Reading the interface of a minibinder for a head decoration protein

The starting design is a 69-residue minibinder that lays two helices against a head decoration protein from Pseudomonadota. None of these binders has been made or tested, and all structures and outcomes are computed.

Target sequence: MENIGPNPFAPGMTSSMFIPDQLIAGQLQLVTDSVTMAQFGLLKRGSVLGMNKSGEYVLSVKTATDGSEKPAAILVDAVDTTVSSQTAGVYLMGEFNAHRIIFDKSWTLAELKTALRPFSIFLKDSTPGF

Starting design: SKEDYDRFYRDAYRLTERNFNKMDRETAGVRSKREADRIIREIQQEMAREVLAFQRATLERLFRKAAAQ

Backbone model:
Amino acid sequence: MENIGPNPFAPGMTSSMFIPDQLIAGQLQLVTDSVTMAQFGLLKRGSVLGMNKSGEYVLSVKTATDGSEKPAAILVDAVDTTVSSQTAGVYLMGEFNAHRIIFDKSWTLAELKTALRPFSIFLKDSTPGF
Amino acid sequence: SKEDYDRFYRDAYRLTERNFNKMDRETAGVRSKREADRIIREIQQEMAREVLAFQRATLERLFRKAAAQ
């Protein structure tokens, strides 16, 4: 789990950060769960995921037709599903840095902001220098 | 099925809308930022439990239909 590990803004600190997480933004409570990732490919932390009709998660592709075209979660840690399905942690609720999420080229950020709101997943422009 | 799928997204939206409307309603007359933040935090804790319960119920329903043999 990397979301509470070393703080990149204060080398040597490994716990209780007062600096916002690079992926996590804002104060909305985070909700996580374990899900089954369907076979799809190598996915990185912060990937925008959708649930297919079998209840398994894959990268959300706007033009998909298996249900995953409706994004519903953010991937917690990188997972390789190239060969087989895997169990992985996902964020089901929270506020996230819009510049640290990873998504298929079929999406624009504006579209994802709207599509993720039903799941209490909010993308914020919390970037350094603003 | 398509019906389960549409239900999933509709129910997620209602859960989200209900809780944020509650936050707005419960803090509307509150003057203290500290008290407003406390109220929001309490509602968010309840909301988190609802989100997890909703997720688990949805997956259980899908699994039950798939395993109806």

The binder's first helix rests mainly on target loops, around K70 and from P118 to S120. Its second crosses the target strands bearing V31, D33, Y57, L92 and M93. Every substitution is in the binder, and each variant is built from and compared with the reference, the best design so far.

Problem. Binder Y9 lies against target K70 and F119. Would Y9E be a gain or a loss for binding?

Solution. A large predicted loss, with no reliable placement of the binder. Glutamate might seem a good partner for lysine, but it probably serves poorly against the nonpolar ring of target F119.

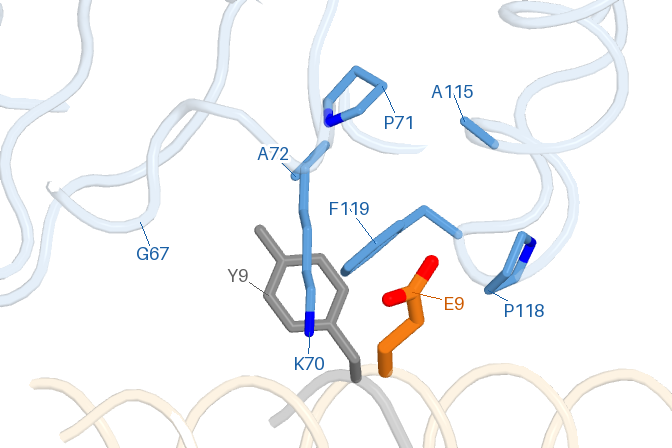
Y9E is overlaid on the reference pose, with the old side chain gray, the new one orange, and target residues including K70 and F119 blue. Only one of the repeated predictions is pictured each time, with dashes for its possible hydrogen bonds; the discussion ignores those that don't recur across predictions.

Problem. In the first helix, T16 hydrogen-bonds to target S120 and the backbone of P118 and S120, while T27 has no steady contact. Determine whether binding rises after T16Q with T27V.

Solution. No, predicted binding falls sharply. The pose becomes uncertain. Glutamine may be too long to reproduce threonine's close hydrogen bonds, though T27V could also contribute.

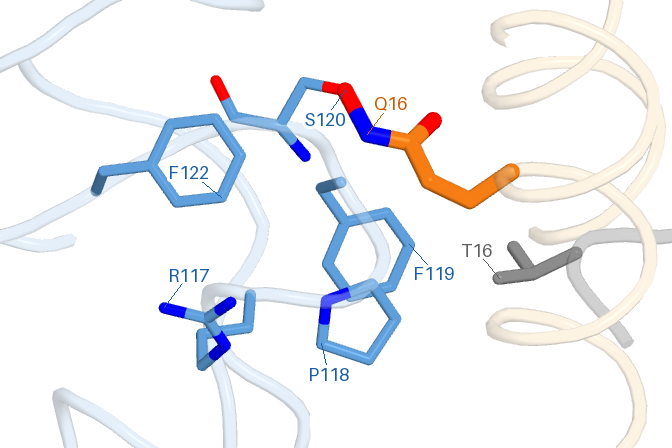
T16Q is shown with target P118, F119 and S120.

Problem. Binder A12 touches target F119, and the backbone of binder Q45 hydrogen-bonds to target Q29. Should A12L with Q45V be avoided?

Solution. Yes, predicted binding drops steeply. No dependable complex emerges. Leucine may crowd the target loop, and valine is a poorer helix former than glutamine, so either could be responsible.

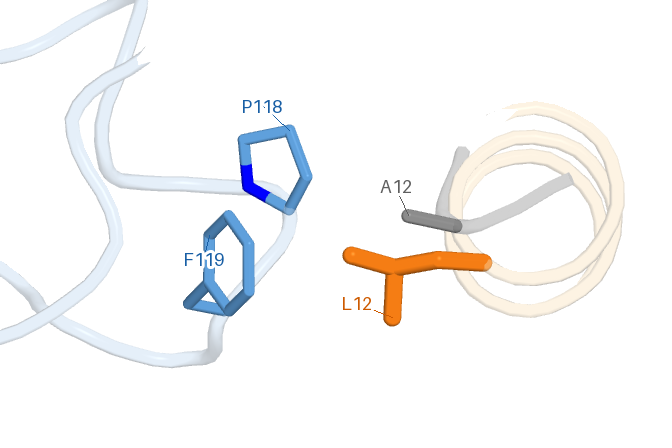
A12L appears beside target P118 and F119.

Problem. In the second helix, M47 rests on target M93, and V51 on target V31 and L92. What does M47A with V51L do to binding?

Solution. It greatly weakens predicted binding. The binder shifts: A47 only grazes target M93, L51 meets target F119 instead, and F8 leaves target M51. Redistributing bulk seems to spoil the fit against the strands.

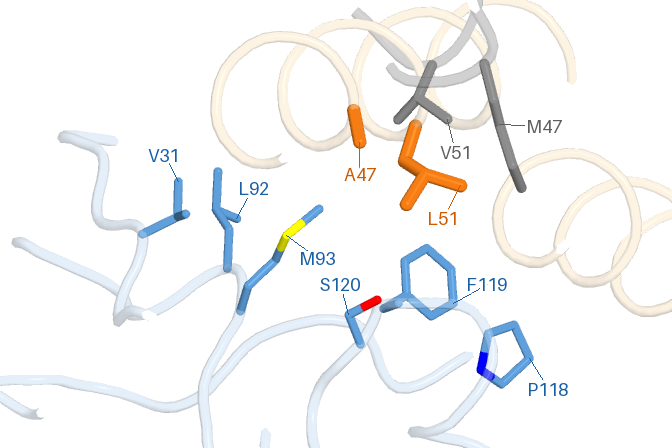
M47A and V51L are shown with target V31, L92, M93 and F119.

Problem. Binder F20 contacts target L28 and F122, while binder Q55 hydrogen-bonds to target Y57 and touches L92. Does F20I with Q55D undermine what the reference does well?

Solution. Yes, predicted binding suffers badly. Without a trustworthy pose the cause is unclear, but the pair removes an aromatic ring from a nonpolar patch and may bring a negative charge close to target D33.

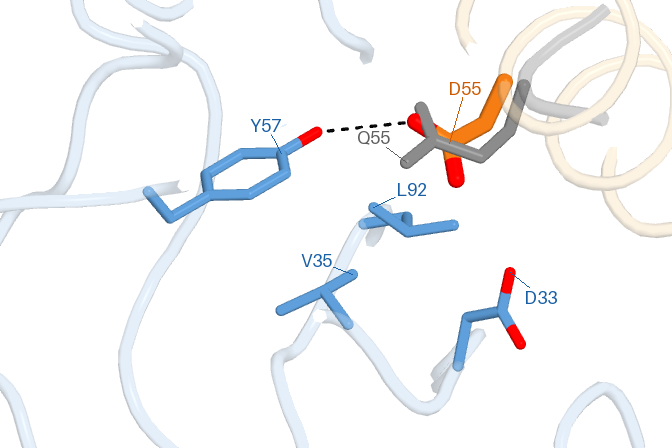
Q55D is drawn with target D33, Y57 and L92.

Problem. The methyl group of binder A12 sits against target F119. Would A12G alone be a gain or a loss?

Solution. A large loss in computed binding. The binder finds no clear position. Glycine removes the methyl group and makes a helix more flexible, and both effects plausibly matter.

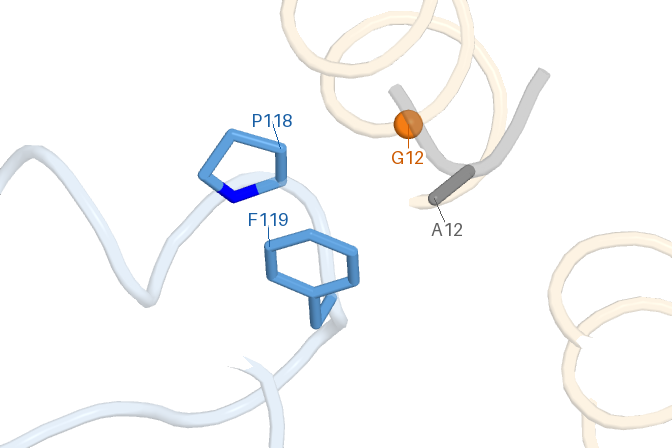
A12G is shown next to target P118 and F119.

Problem. Binder V51 nestles against target V31 and L92, and binder R56 forms a salt bridge with target D33. Determine whether binding rises after V51I with R56A.

Solution. No, it is predicted to fall a long way. The modelled arrangement is unreliable. Losing the charge pair is a plausible cause, although isoleucine's extra bulk may share the blame.

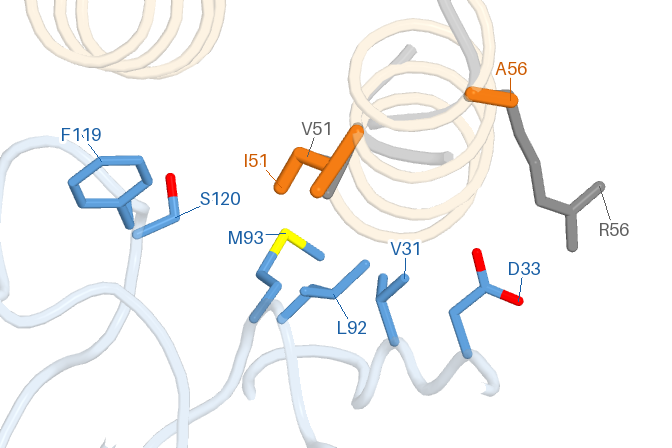
V51I and R56A are overlaid on the reference pose near target V31, D33 and L92.

Problem. Binder T16 hydrogen-bonds to the target loop at P118 and S120, and binder L59 touches target G55. Should T16I with L59V be avoided?

Solution. Yes, expected binding drops heavily, and the starting design remains the reference. No convincing pose results. Isoleucine branches like threonine but lacks its hydroxyl, which suggests that the hydrogen bonds matter, though L59V is not separated out.

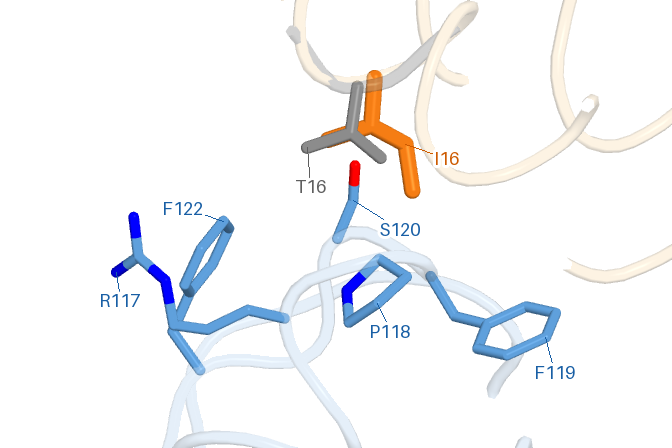
T16I is overlaid on the reference pose beside target P118 and S120.

Problem. Binder Y13 meets target P118 through packing and a backbone hydrogen bond, while binder Q55 contacts target Y57 and L92. What does Y13A with Q55H do to binding?

Solution. It strengthens predicted binding, and both substitutions enter the reference. A13 still touches target P118, so the tyrosine ring appears dispensable. H55 keeps glutamine's contacts, adds a hydrogen bond to target D33, and lies against D33 and Y57. Binder V51 also gains target M93, and binder L59 gains target M51. A polar ring may suit this mixed surface, but neither substitution can take the credit alone.

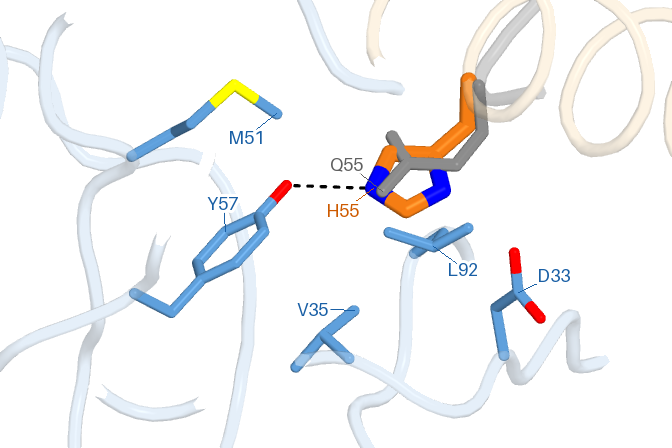
Q55H is shown among target D33, Y57 and L92.

Problem. Q44, in the second helix, leans on target L28. Does Q44M undermine the reference's fit?

Solution. Yes, predicted binding is weaker. M44 still touches target L28, while binder Y9 loses contact with target P118. These contacts do not readily explain the decline.

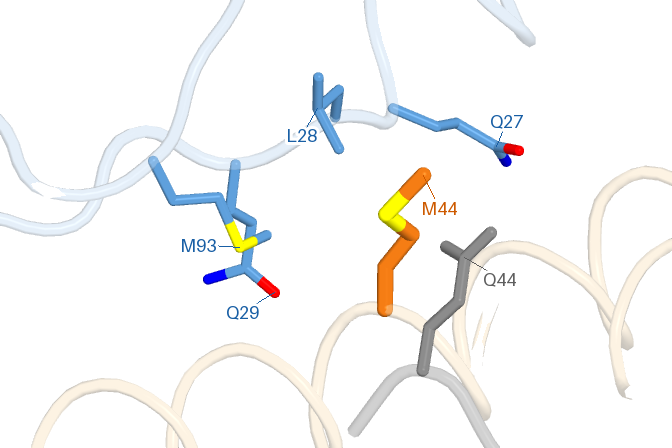
Q44M appears with target Q27, L28 and Q29.

Problem. In the current reference, binder Q45 only brushes target Q29. Would Q45R be a gain or a loss?

Solution. Neither one: predicted binding is about the same, and the reference stays. Arginine is just as loosely engaged, and binder V51 loses its contact with target L92. This side chain probably contributes little to the interface.

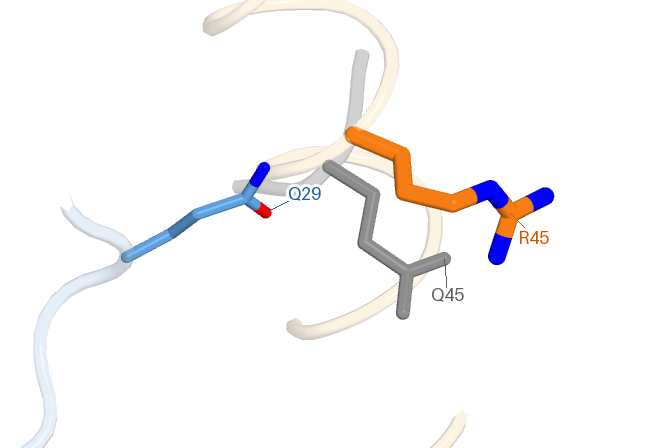
Q45R is drawn beside target Q29.

Problem. Binder L52 rests against target D33, the salt-bridge partner of binder R56. Determine whether binding rises after L52A with R56E.

Solution. No, computed binding falls. A52 scarcely reaches target V31, and E56 puts a negative charge near target D33. Repulsion and reduced packing may both contribute.

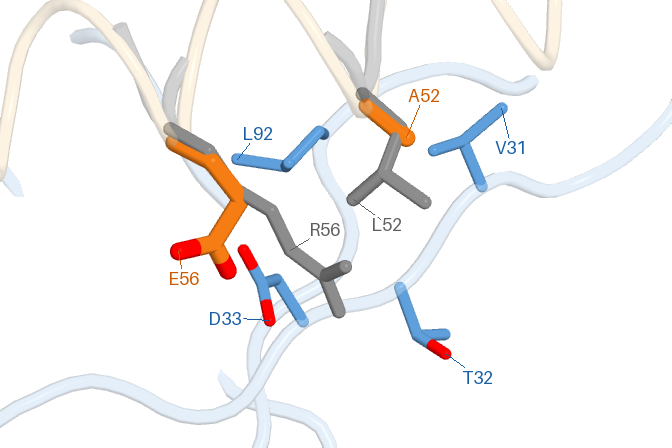
L52A and R56E are shown with target V31 and D33.

Problem. L59, in the second helix, now lies against target M51 and G55. Should L59R be avoided?

Solution. No, it greatly boosts predicted binding and is carried forward. R59 forms a salt bridge with target D33, hydrogen-bonds to Y57, and lies along V35, M51 and Y57. Binder H55 gives up its hydrogen bonds to target D33 and Y57 and gains contact with F119. Arginine likely suits this site because its long stem covers nonpolar surface while its charged tip reaches the acid.

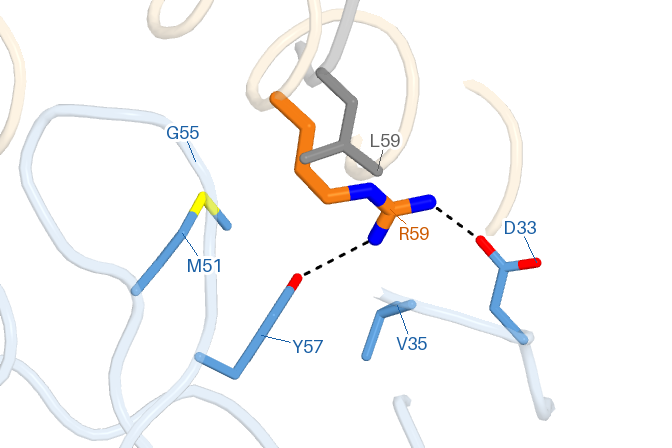
L59R is shown among target D33, V35, M51 and Y57.

Problem. Binder V51 now sits against target V31 and M93. What does V51A do to binding?

Solution. It weakens predicted binding. A51 has no lasting target contact, and binder F20 loses target L28. Alanine is apparently too short to reach the hydrophobic face of the strands.

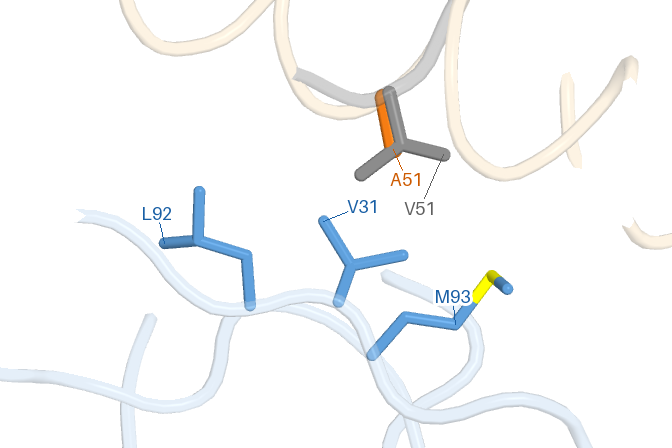
V51A appears with target V31, L92 and M93.

Problem. Binder A12 touches target P118 and F119, while binder R59 engages target D33, V35, M51 and Y57. Does A12L with R59W undermine this arrangement?

Solution. Yes, modelled binding is far weaker. W59 trades arginine's contacts for packing and a hydrogen bond to the backbone at target G55. L12 keeps only target F119, and binder F8 loses target A72 and F119. Binder F63 gains contacts around target K53, but these seem unable to offset the missing salt bridge and disturbed first helix.

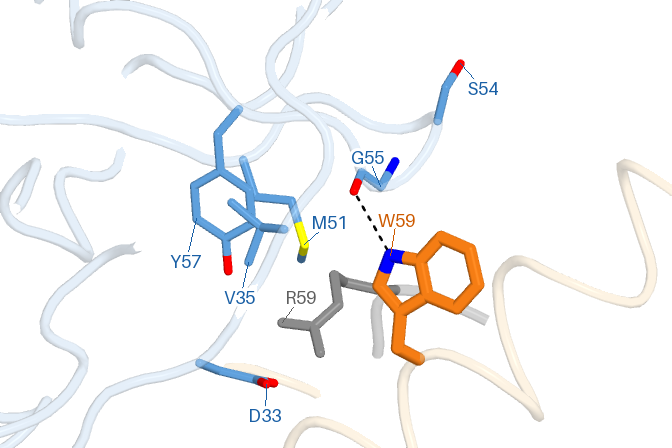
R59W is drawn with target D33, G55 and Y57.

Problem. Binder Y5 hydrogen-bonds to the target backbone at M51, N52, K53 and D66 and touches G67 and K70. Binder Y9 contacts target K70, P118 and F119 and hydrogen-bonds to the backbone of P71. Would Y5A with Y9V be a gain or a loss?

Solution. A predicted gain, and both join the reference. A5 still touches target K70, and V9 retains target K70, P118 and F119, although the tyrosines' hydrogen bonds disappear. Valine may preserve nonpolar packing that glutamate cannot, but the contacts do not explain why the pair does better.

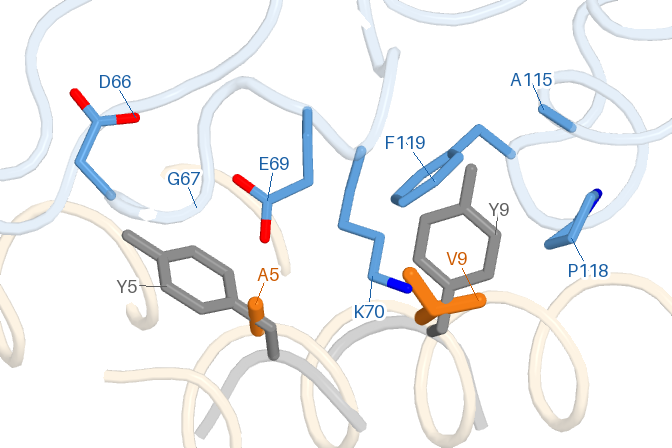
Y5A and Y9V are shown with target G67, K70, P118 and F119.

Problem. Binder F8 fits against target M51, A72 and F119, and binder F20 against target L28 and F122. Determine whether binding rises after F8Y with F20R.

Solution. No, predicted binding falls. Y8 keeps the same partners, whereas R20 loses the nonpolar contacts and approaches positively charged target R117. That makes F20R the likelier cause, though the added hydroxyl on Y8 could also carry a cost.

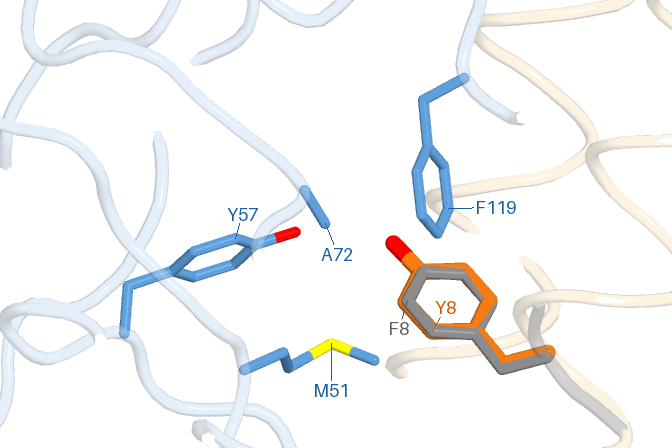
F8Y appears among target M51, A72 and F119.

Problem. Binder A12 and A13 both touch target P118, and A12 also meets target F119. Should A12L with A13I be avoided?

Solution. Yes, expected binding drops sharply. L12 retains only target F119, and I13 stays on P118. Binder F8 loses target A72, and binder T16 loses some of its hold on target S120. The added bulk probably pushes the helix off the loop, consistent with every variant containing A12L, although that substitution never appears alone.

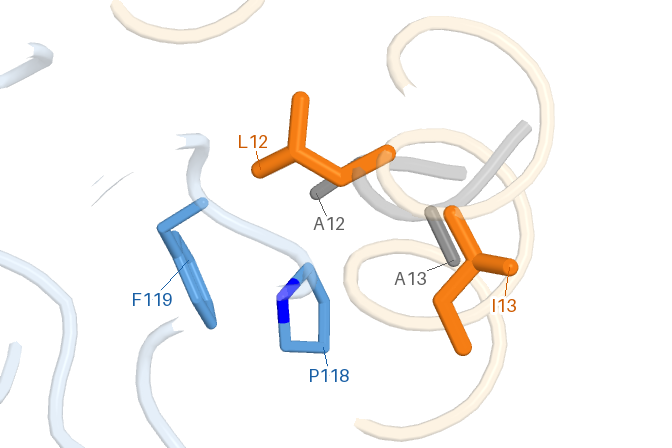
A12L and A13I are shown beside target P118 and F119.

The best design overall carries Y5A, Y9V, Y13A, Q55H and L59R, and is predicted to bind far better than the start.

Final design: SKEDADRFVRDAARLTERNFNKMDRETAGVRSKREADRIIREIQQEMAREVLAFHRATRERLFRKAAAQ

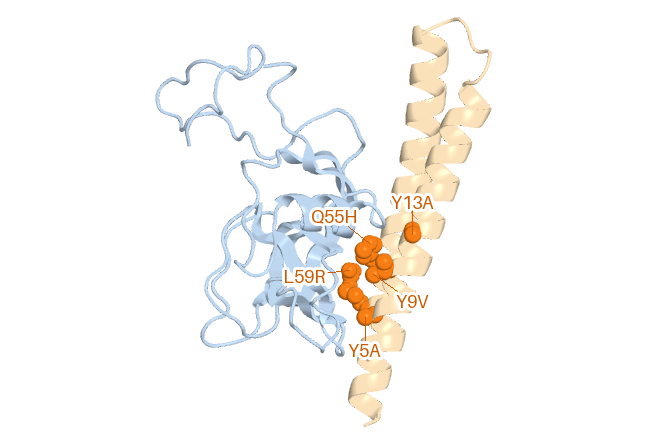
The final complex shows the target in pale blue and the binder in pale orange, with side chains that differ from the start as orange spheres.

Along the binder's first helix, the predictions favor compact side chains facing the target loop at P118 and F119: alanine at 12, with valine at 9 and alanine at 13 also fitting well. Phenylalanines at 8 and 20 cover the flanking nonpolar patches, threonine at 16 supplies hydrogen bonds, and D6 pairs with target K70. Position 5 needs no large ring when paired with V9.

Along the second helix, the clearest predicted preference is arginine at 59, joining R56 in pairing with target D33. Methionine at 47, valine at 51 and histidine at 55 cover the surface around target L92 and M93. Glutamine is preferred to methionine at 44, while 45 accepts arginine. The predictions argue against glutamate at 9, glycine at 12 and alanine at 51. Less directly, paired substitutions warn against bulk at 12, replacing T16, a positive charge near target R117, and a negative charge near target D33.